A binder for this site has to cover greasy side chains while satisfying the polar and charged groups around them. The site, on the putative Se/S carrier protein-like domain-containing protein of Ligilactobacillus salivarius, combines a helix, neighbouring strands and short loops. The starting point was a helical minibinder of 90 residues. All structures and binding outcomes here were computed, and none was measured.

Target sequence: MKKQPFTMIVFNSTHAAIEASEILKNNKQVNRIVNTPGKIENGCGLSIYVNDTNIDKITEPIQSFFDDKKVKAIYSGEKEGLSRSYTLVKEI

Starting binder: SRKSKEILKLLDELVEKLAKGEDIGKTIDQIMKIAEKNSKASYVKPLLRALRVLREMVENGEDPVISAKQMREFRDETEEDIKKSEKENQ

The two are predicted to dock like this:
Amino acid sequence: MKKQPFTMIVFNSTHAAIEASEILKNNKQVNRIVNTPGKIENGCGLSIYVNDTNIDKITEPIQSFFDDKKVKAIYSGEKEGLSRSYTLVKEI
Amino acid sequence: SRKSKEILKLLDELVEKLAKGEDIGKTIDQIMKIAEKNSKASYVKPLLRALRVLREMVENGEDPVISAKQMREFRDETEEDIKKSEKENQ
């Protein structure tokens, strides 16, 4: 089984998630917007999925979203086949 | 404005089609065409970004019923942005 770690950033609004995704793409960080999984509650319903684990590098271009409380939480995750697990890293 | 009212009407249509699992490509194209003609309005760039994101989410297999709920929230936020923009221009 191939285990693939990932980072998930949960946002407080749909506008925030979409804007942050564009900023990350402009900074060469591959990412995609997903509906926040039902296992992860309390947020705007949109999250950013990144197939990378370097959280400091990923979040540096959008630090203002943390300062402004537009990010709700950061999760570390692991994908194995169709299964995904999530571990809360930080709650803002 | 008449363009912004038409965009909101089409966004409502988009949400309904998405919730039913219907094809949304033509509706997205209609909204983008109208929005690009009003490109100086502050709500337009975020709207165009959101429509591109929605297209990607559908292509990536995101649940359309859940996605419709998110698009309804975006539609309501867009309406508020339009009201704010038009008040500032009075």

Binder helix 3 initially lay against target I18, E22, K25 and I33. The following loop reached target N35, and helix 4 met target T14, H15, G45 and L46. Each variant was one edit to the best design so far.

## Variant 1: E80K

E80K raised predicted affinity and was kept. Neither side chain at this helix 4 position held a steady contact with the target. The charge reversal may have acted at a distance, but the contacts offer no explanation.

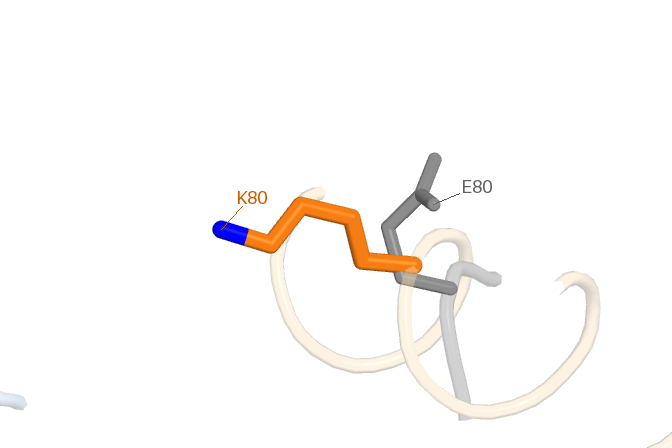
Binder edit E80K, with no target residue near enough to draw; close-ups show the old side chain gray, the new one orange and target residues blue. Each close-up shows one of several predicted models, with close polar atoms joined by dashes; some don't hold up in repeat predictions, and the text doesn't count them.

## Variant 2: Q70Y

Q70Y weakened the modelled interaction. The helix 4 glutamine had rested against target G45 and L46. Tyrosine kept only L46, and binder M57 lost its own contact with that leucine, suggesting that the large ring fitted awkwardly.

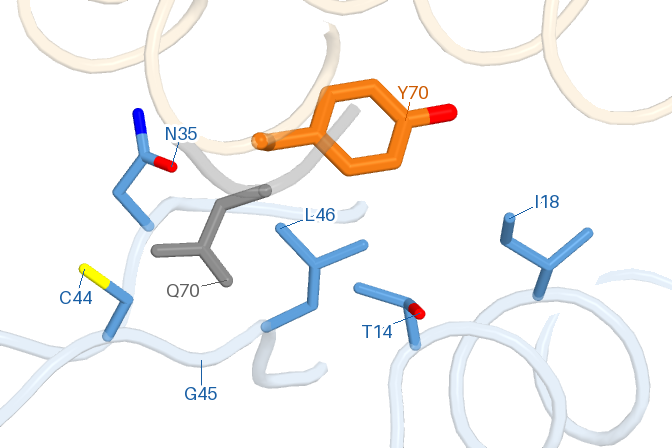
Q70Y beside target C44, G45 and L46.

## Variant 3: V53L

V53L gave a much poorer predicted binder. In helix 3, valine had touched target I18 and I33; with leucine, the binder could not be placed reliably. Both are hydrophobic, so size or shape was the likely problem.

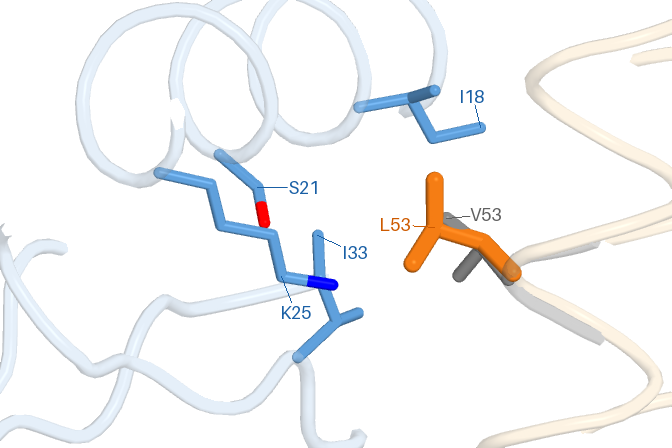
V53L near target I18, S21 and I33.

## Variant 4: A50P

With A50P, predicted affinity fell sharply. Alanine had only grazed target I18, yet the variant had no dependable binding arrangement. Proline lacks a backbone amide hydrogen and may have distorted helix 3.

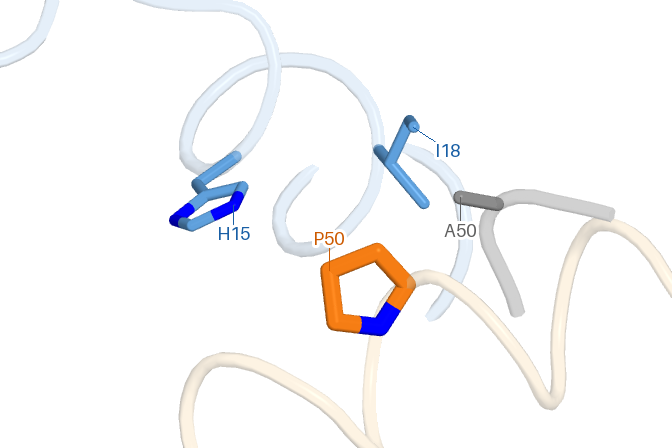
A50P with target H15 and I18.

## Variant 5: N60E

The N60E variant was expected to be a weaker binder. Glutamate turned a marginal helix 3 contact with target R32 into a closer one, but no salt bridge appeared despite the opposite charges. The contacts leave the decline unexplained.

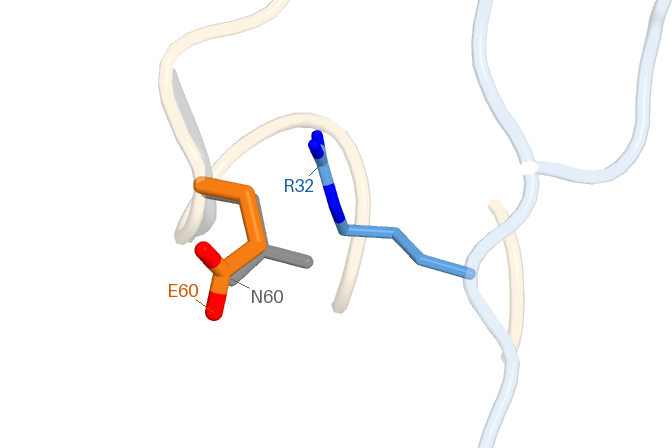
N60E next to target R32.

## Variant 6: A50L

A50L made the modelled interaction far weaker. Leucine might have extended alanine's light contact with target I18, but no convincing complex emerged. Since leucine suits helices, this points to a shortage of room.

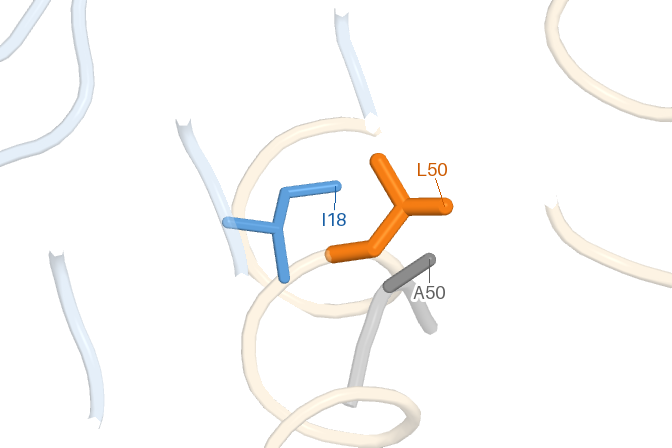
A50L facing target I18.

## Variant 7: F74T

Predicted affinity was much lower with F74T. The helix 4 phenylalanine had leaned on target H15, and with threonine the binder's position became uncertain. A short polar group probably could not replace that broad aromatic surface.

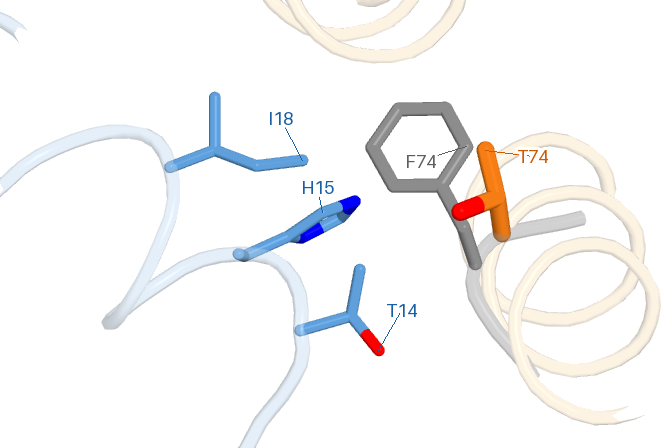
F74T near target T14, H15 and I18.

## Variant 8: D63N

D63N produced a far poorer predicted binder. This loop aspartate had merely brushed target N35, yet its neutral counterpart left the complex poorly defined. So faint a contact does not account for the loss.

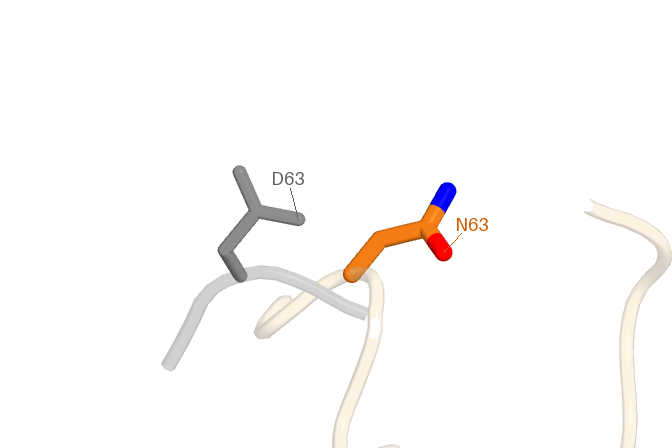
D63N, with no target residue near enough to draw.

## Variant 9: D63L

D63L made the modelled interaction far stronger and joined E80K in the best design so far. Leucine had no steady target contact, but the binder shifted on the site. Binder R49 gained a salt bridge to target E19 and contact with I23. Binder V53, M57 and E62 let go of target I33, L46 and V34, respectively.

The benefit seems indirect, perhaps through a change in the loop's shape. Removing the charge cannot explain it alone, because asparagine did that too.

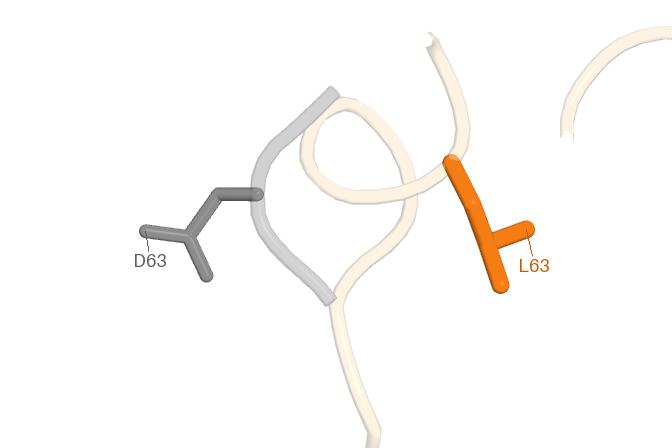
D63L, with the old binder laid onto the new pose and no target residue near enough to draw.

## Variant 10: R49F

R49F lowered predicted affinity greatly. From helix 3, arginine had stretched along target E19, E22 and I23, pairing its charge with E19. The phenylalanine variant had no trustworthy placement, plausibly because a neutral ring is a poor partner for glutamates.

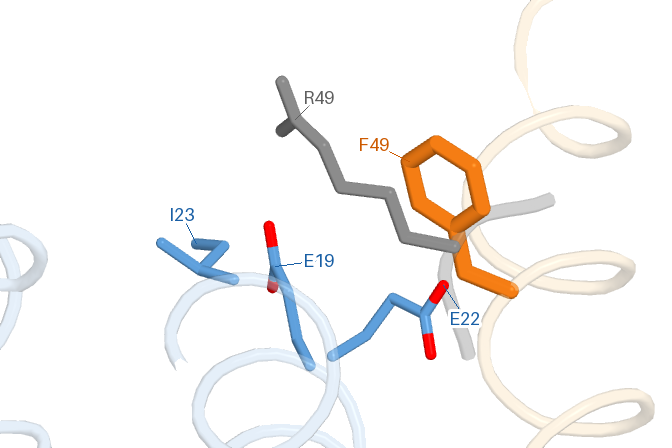
R49F beside target E19, E22 and I23.

## Variant 11: E77K

The E77K variant was expected to bind much more weakly. In helix 4, glutamate had touched target H15 and hydrogen-bonded to S13 and the T14 backbone. Lysine cannot accept such bonds, which may explain why no reliable complex was found.

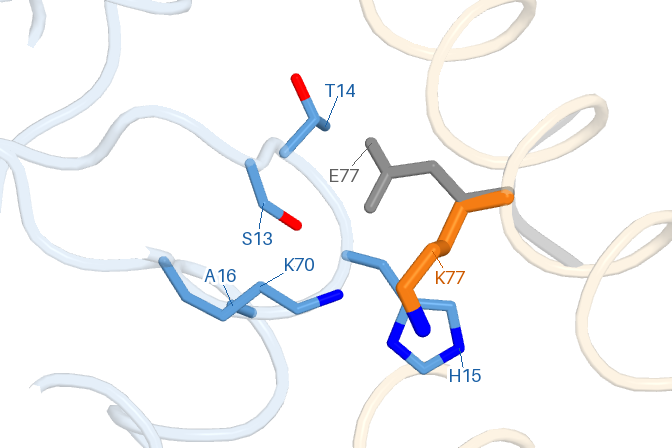
E77K near target S13, T14 and H15, with the variant laid onto the earlier design's pose.

## Variant 12: E77H

E77H gave a much poorer predicted binder, again without a settled placement. Histidine can accept a hydrogen bond, but lacks glutamate's negative charge and paired oxygens. These probably suited target S13 and T14, at the start of a helix where backbone amides are exposed.

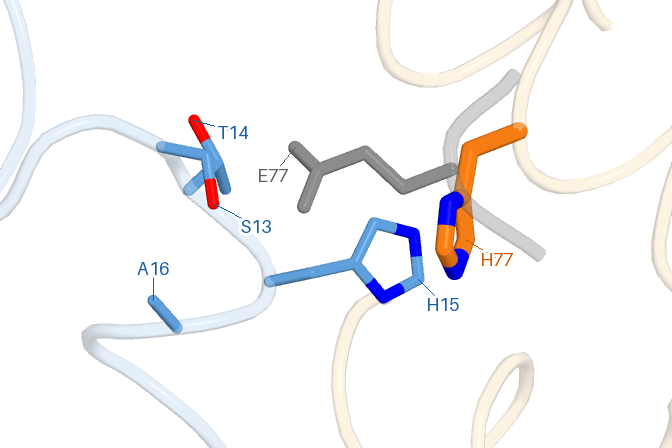
E77H beside target S13, T14, H15 and A16.

## Variant 13: Q70V

Under Q70V, the modelled interaction got weaker. In the shifted pose, glutamine had hydrogen-bonded to the target C44 backbone. Valine touched target G45 and L46 but could not make that bond.

Elsewhere, binder E56 came close to the like-charged target E22, and binder R49 and A50 lost contacts. New contacts from binder E73 and F74 apparently did not compensate.

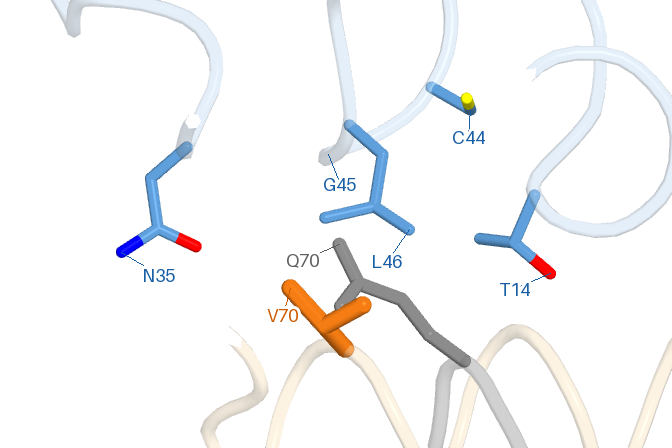
Q70V near target C44, G45 and L46.

## Variant 14: Q70H

Q70H yielded a better predicted binder and was carried forward. Histidine preserved both the hydrogen bond to the target C44 backbone and the contact with L46, while binder E77 gained a bond to the target H15 backbone. A compact polar ring may fit here better than bulky tyrosine or nonpolar valine.

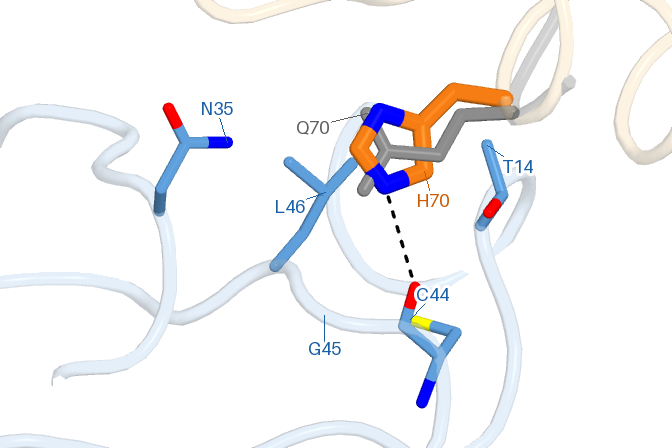
Q70H near target C44, G45 and L46.

## Variant 15: I66V

I66V brought much lower predicted affinity. The loop isoleucine had bridged target I18 and L46, whereas valine, one carbon smaller, held neither steadily. Binder V53 also lost target S21, and binder V65 lost its backbone hydrogen bond to target N35. Isoleucine's reach seems to have steadied the surrounding interface.

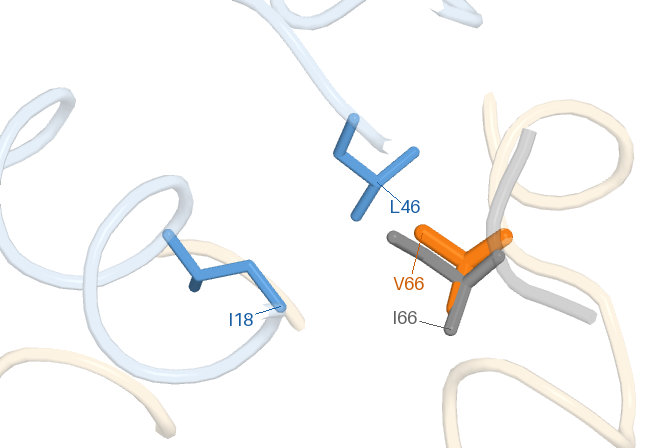
I66V with target I18 and L46.

## Variant 16: R49W

With R49W, the modelled interaction became far weaker. Arginine's salt bridge to target E19 and its contacts with E22 and I23 gave way to an uncertain complex. As with phenylalanine, aromatic bulk seemed no substitute for a flexible positive side chain.

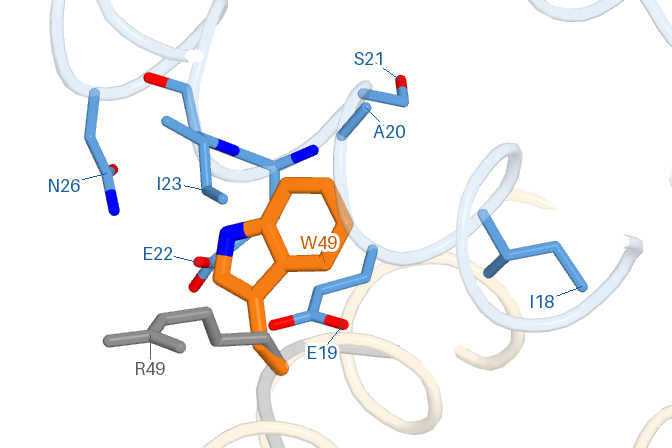
R49W near target E19, E22 and I23, with the variant laid onto the earlier design's pose.

## Variant 17: V53I

The V53I variant was expected to be a much weaker binder. Valine had nestled against target I18, S21 and E22. Isoleucine retains its branching and adds just one carbon, yet left the binder without a clear placement. Together with leucine, this suggests a tight size limit.

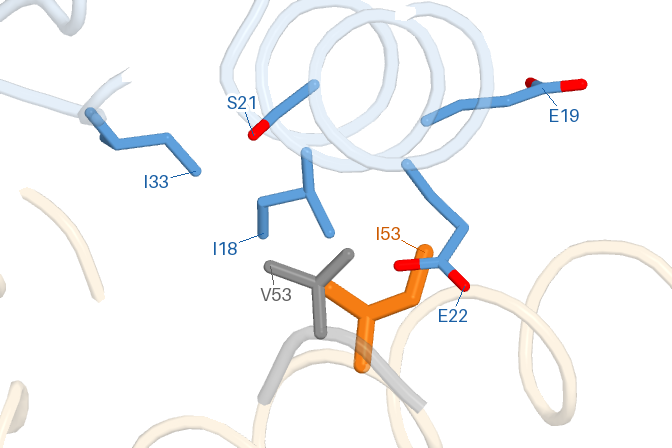
V53I among target I18, S21 and E22.

## Variant 18: F74N

Predicted affinity dropped steeply with F74N. Replacing the ring that covered target H15 left no credible binding arrangement. Asparagine, like threonine, is small and polar, strengthening the inference that this position needs a broad nonpolar face.

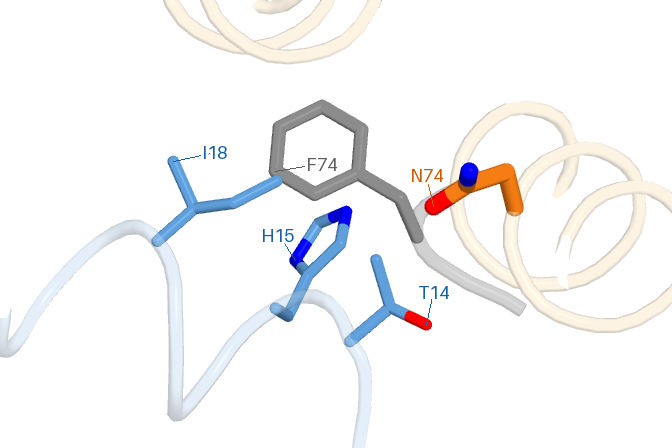
F74N near target T14, H15 and I18.

## Variant 19: A50R

A50R gave a far poorer predicted binder. Arginine kept alanine's contacts with target I18 and E19, reached H15 and formed a salt bridge to E19. However, binder R49 lost target E19 and I23 and paired with E22 instead, while binder F74 gained contacts with target T14 and H15. The larger side chain apparently displaced its neighbour, and the added contacts did not repay the disturbance.

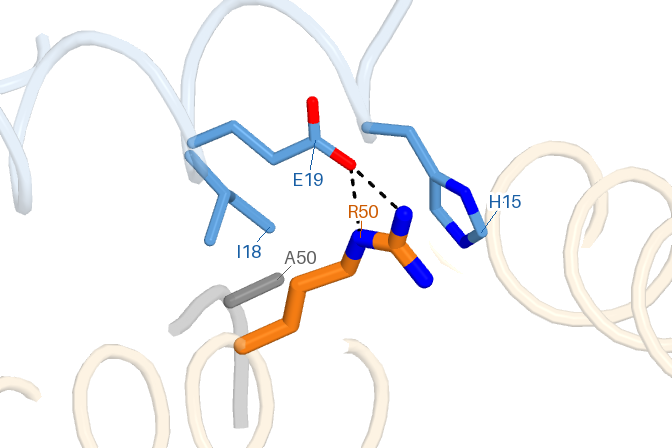
A50R beside target H15, I18 and E19.

## What the target wants

The best design overall was E80K+D63L+Q70H. It was expected to be a much stronger binder than the start, and its interface was modelled with confidence.

Final binder: SRKSKEILKLLDELVEKLAKGEDIGKTIDQIMKIAEKNSKASYVKPLLRALRVLREMVENGELPVISAKHMREFRDETEKDIKKSEKENQ

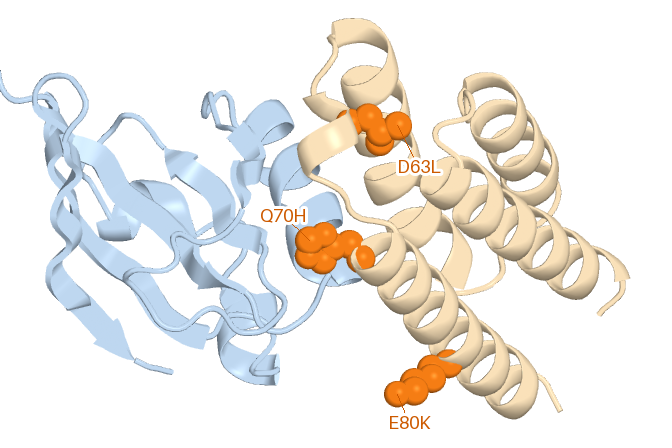
The final complex, with the target pale blue, the binder pale orange and the side chains changed from the start as orange spheres.

The predictions favor a snug hydrophobic centre around target I18 and L46. Binder A50 and V53 should stay small, while I66 needs its full length. Binder L54, M57 and V65, which were not varied, complete the cover over target I18, I33 and V34.

Around that centre, the predictions favor matched polar partners. Binder R49 offers positive charge to target E19, supported by untested salt bridges from binder R52 and E56 to target E22 and K25. On helix 4, they favor histidine at 70 for the target C44 backbone, an aromatic ring at 74 for target H15, and glutamate at 77 for target S13 through H15. Leucine at binder 63 and lysine at 80 helped without steady target contact.

The changes to avoid, by these predictions, are aromatics at binder 49, proline or bulk at 50, enlargement at 53, shortening at 66, small polar groups at 74 and loss of the acid at 77. Glutamate at 60, asparagine at 63 and tyrosine or valine at 70 were also disfavored.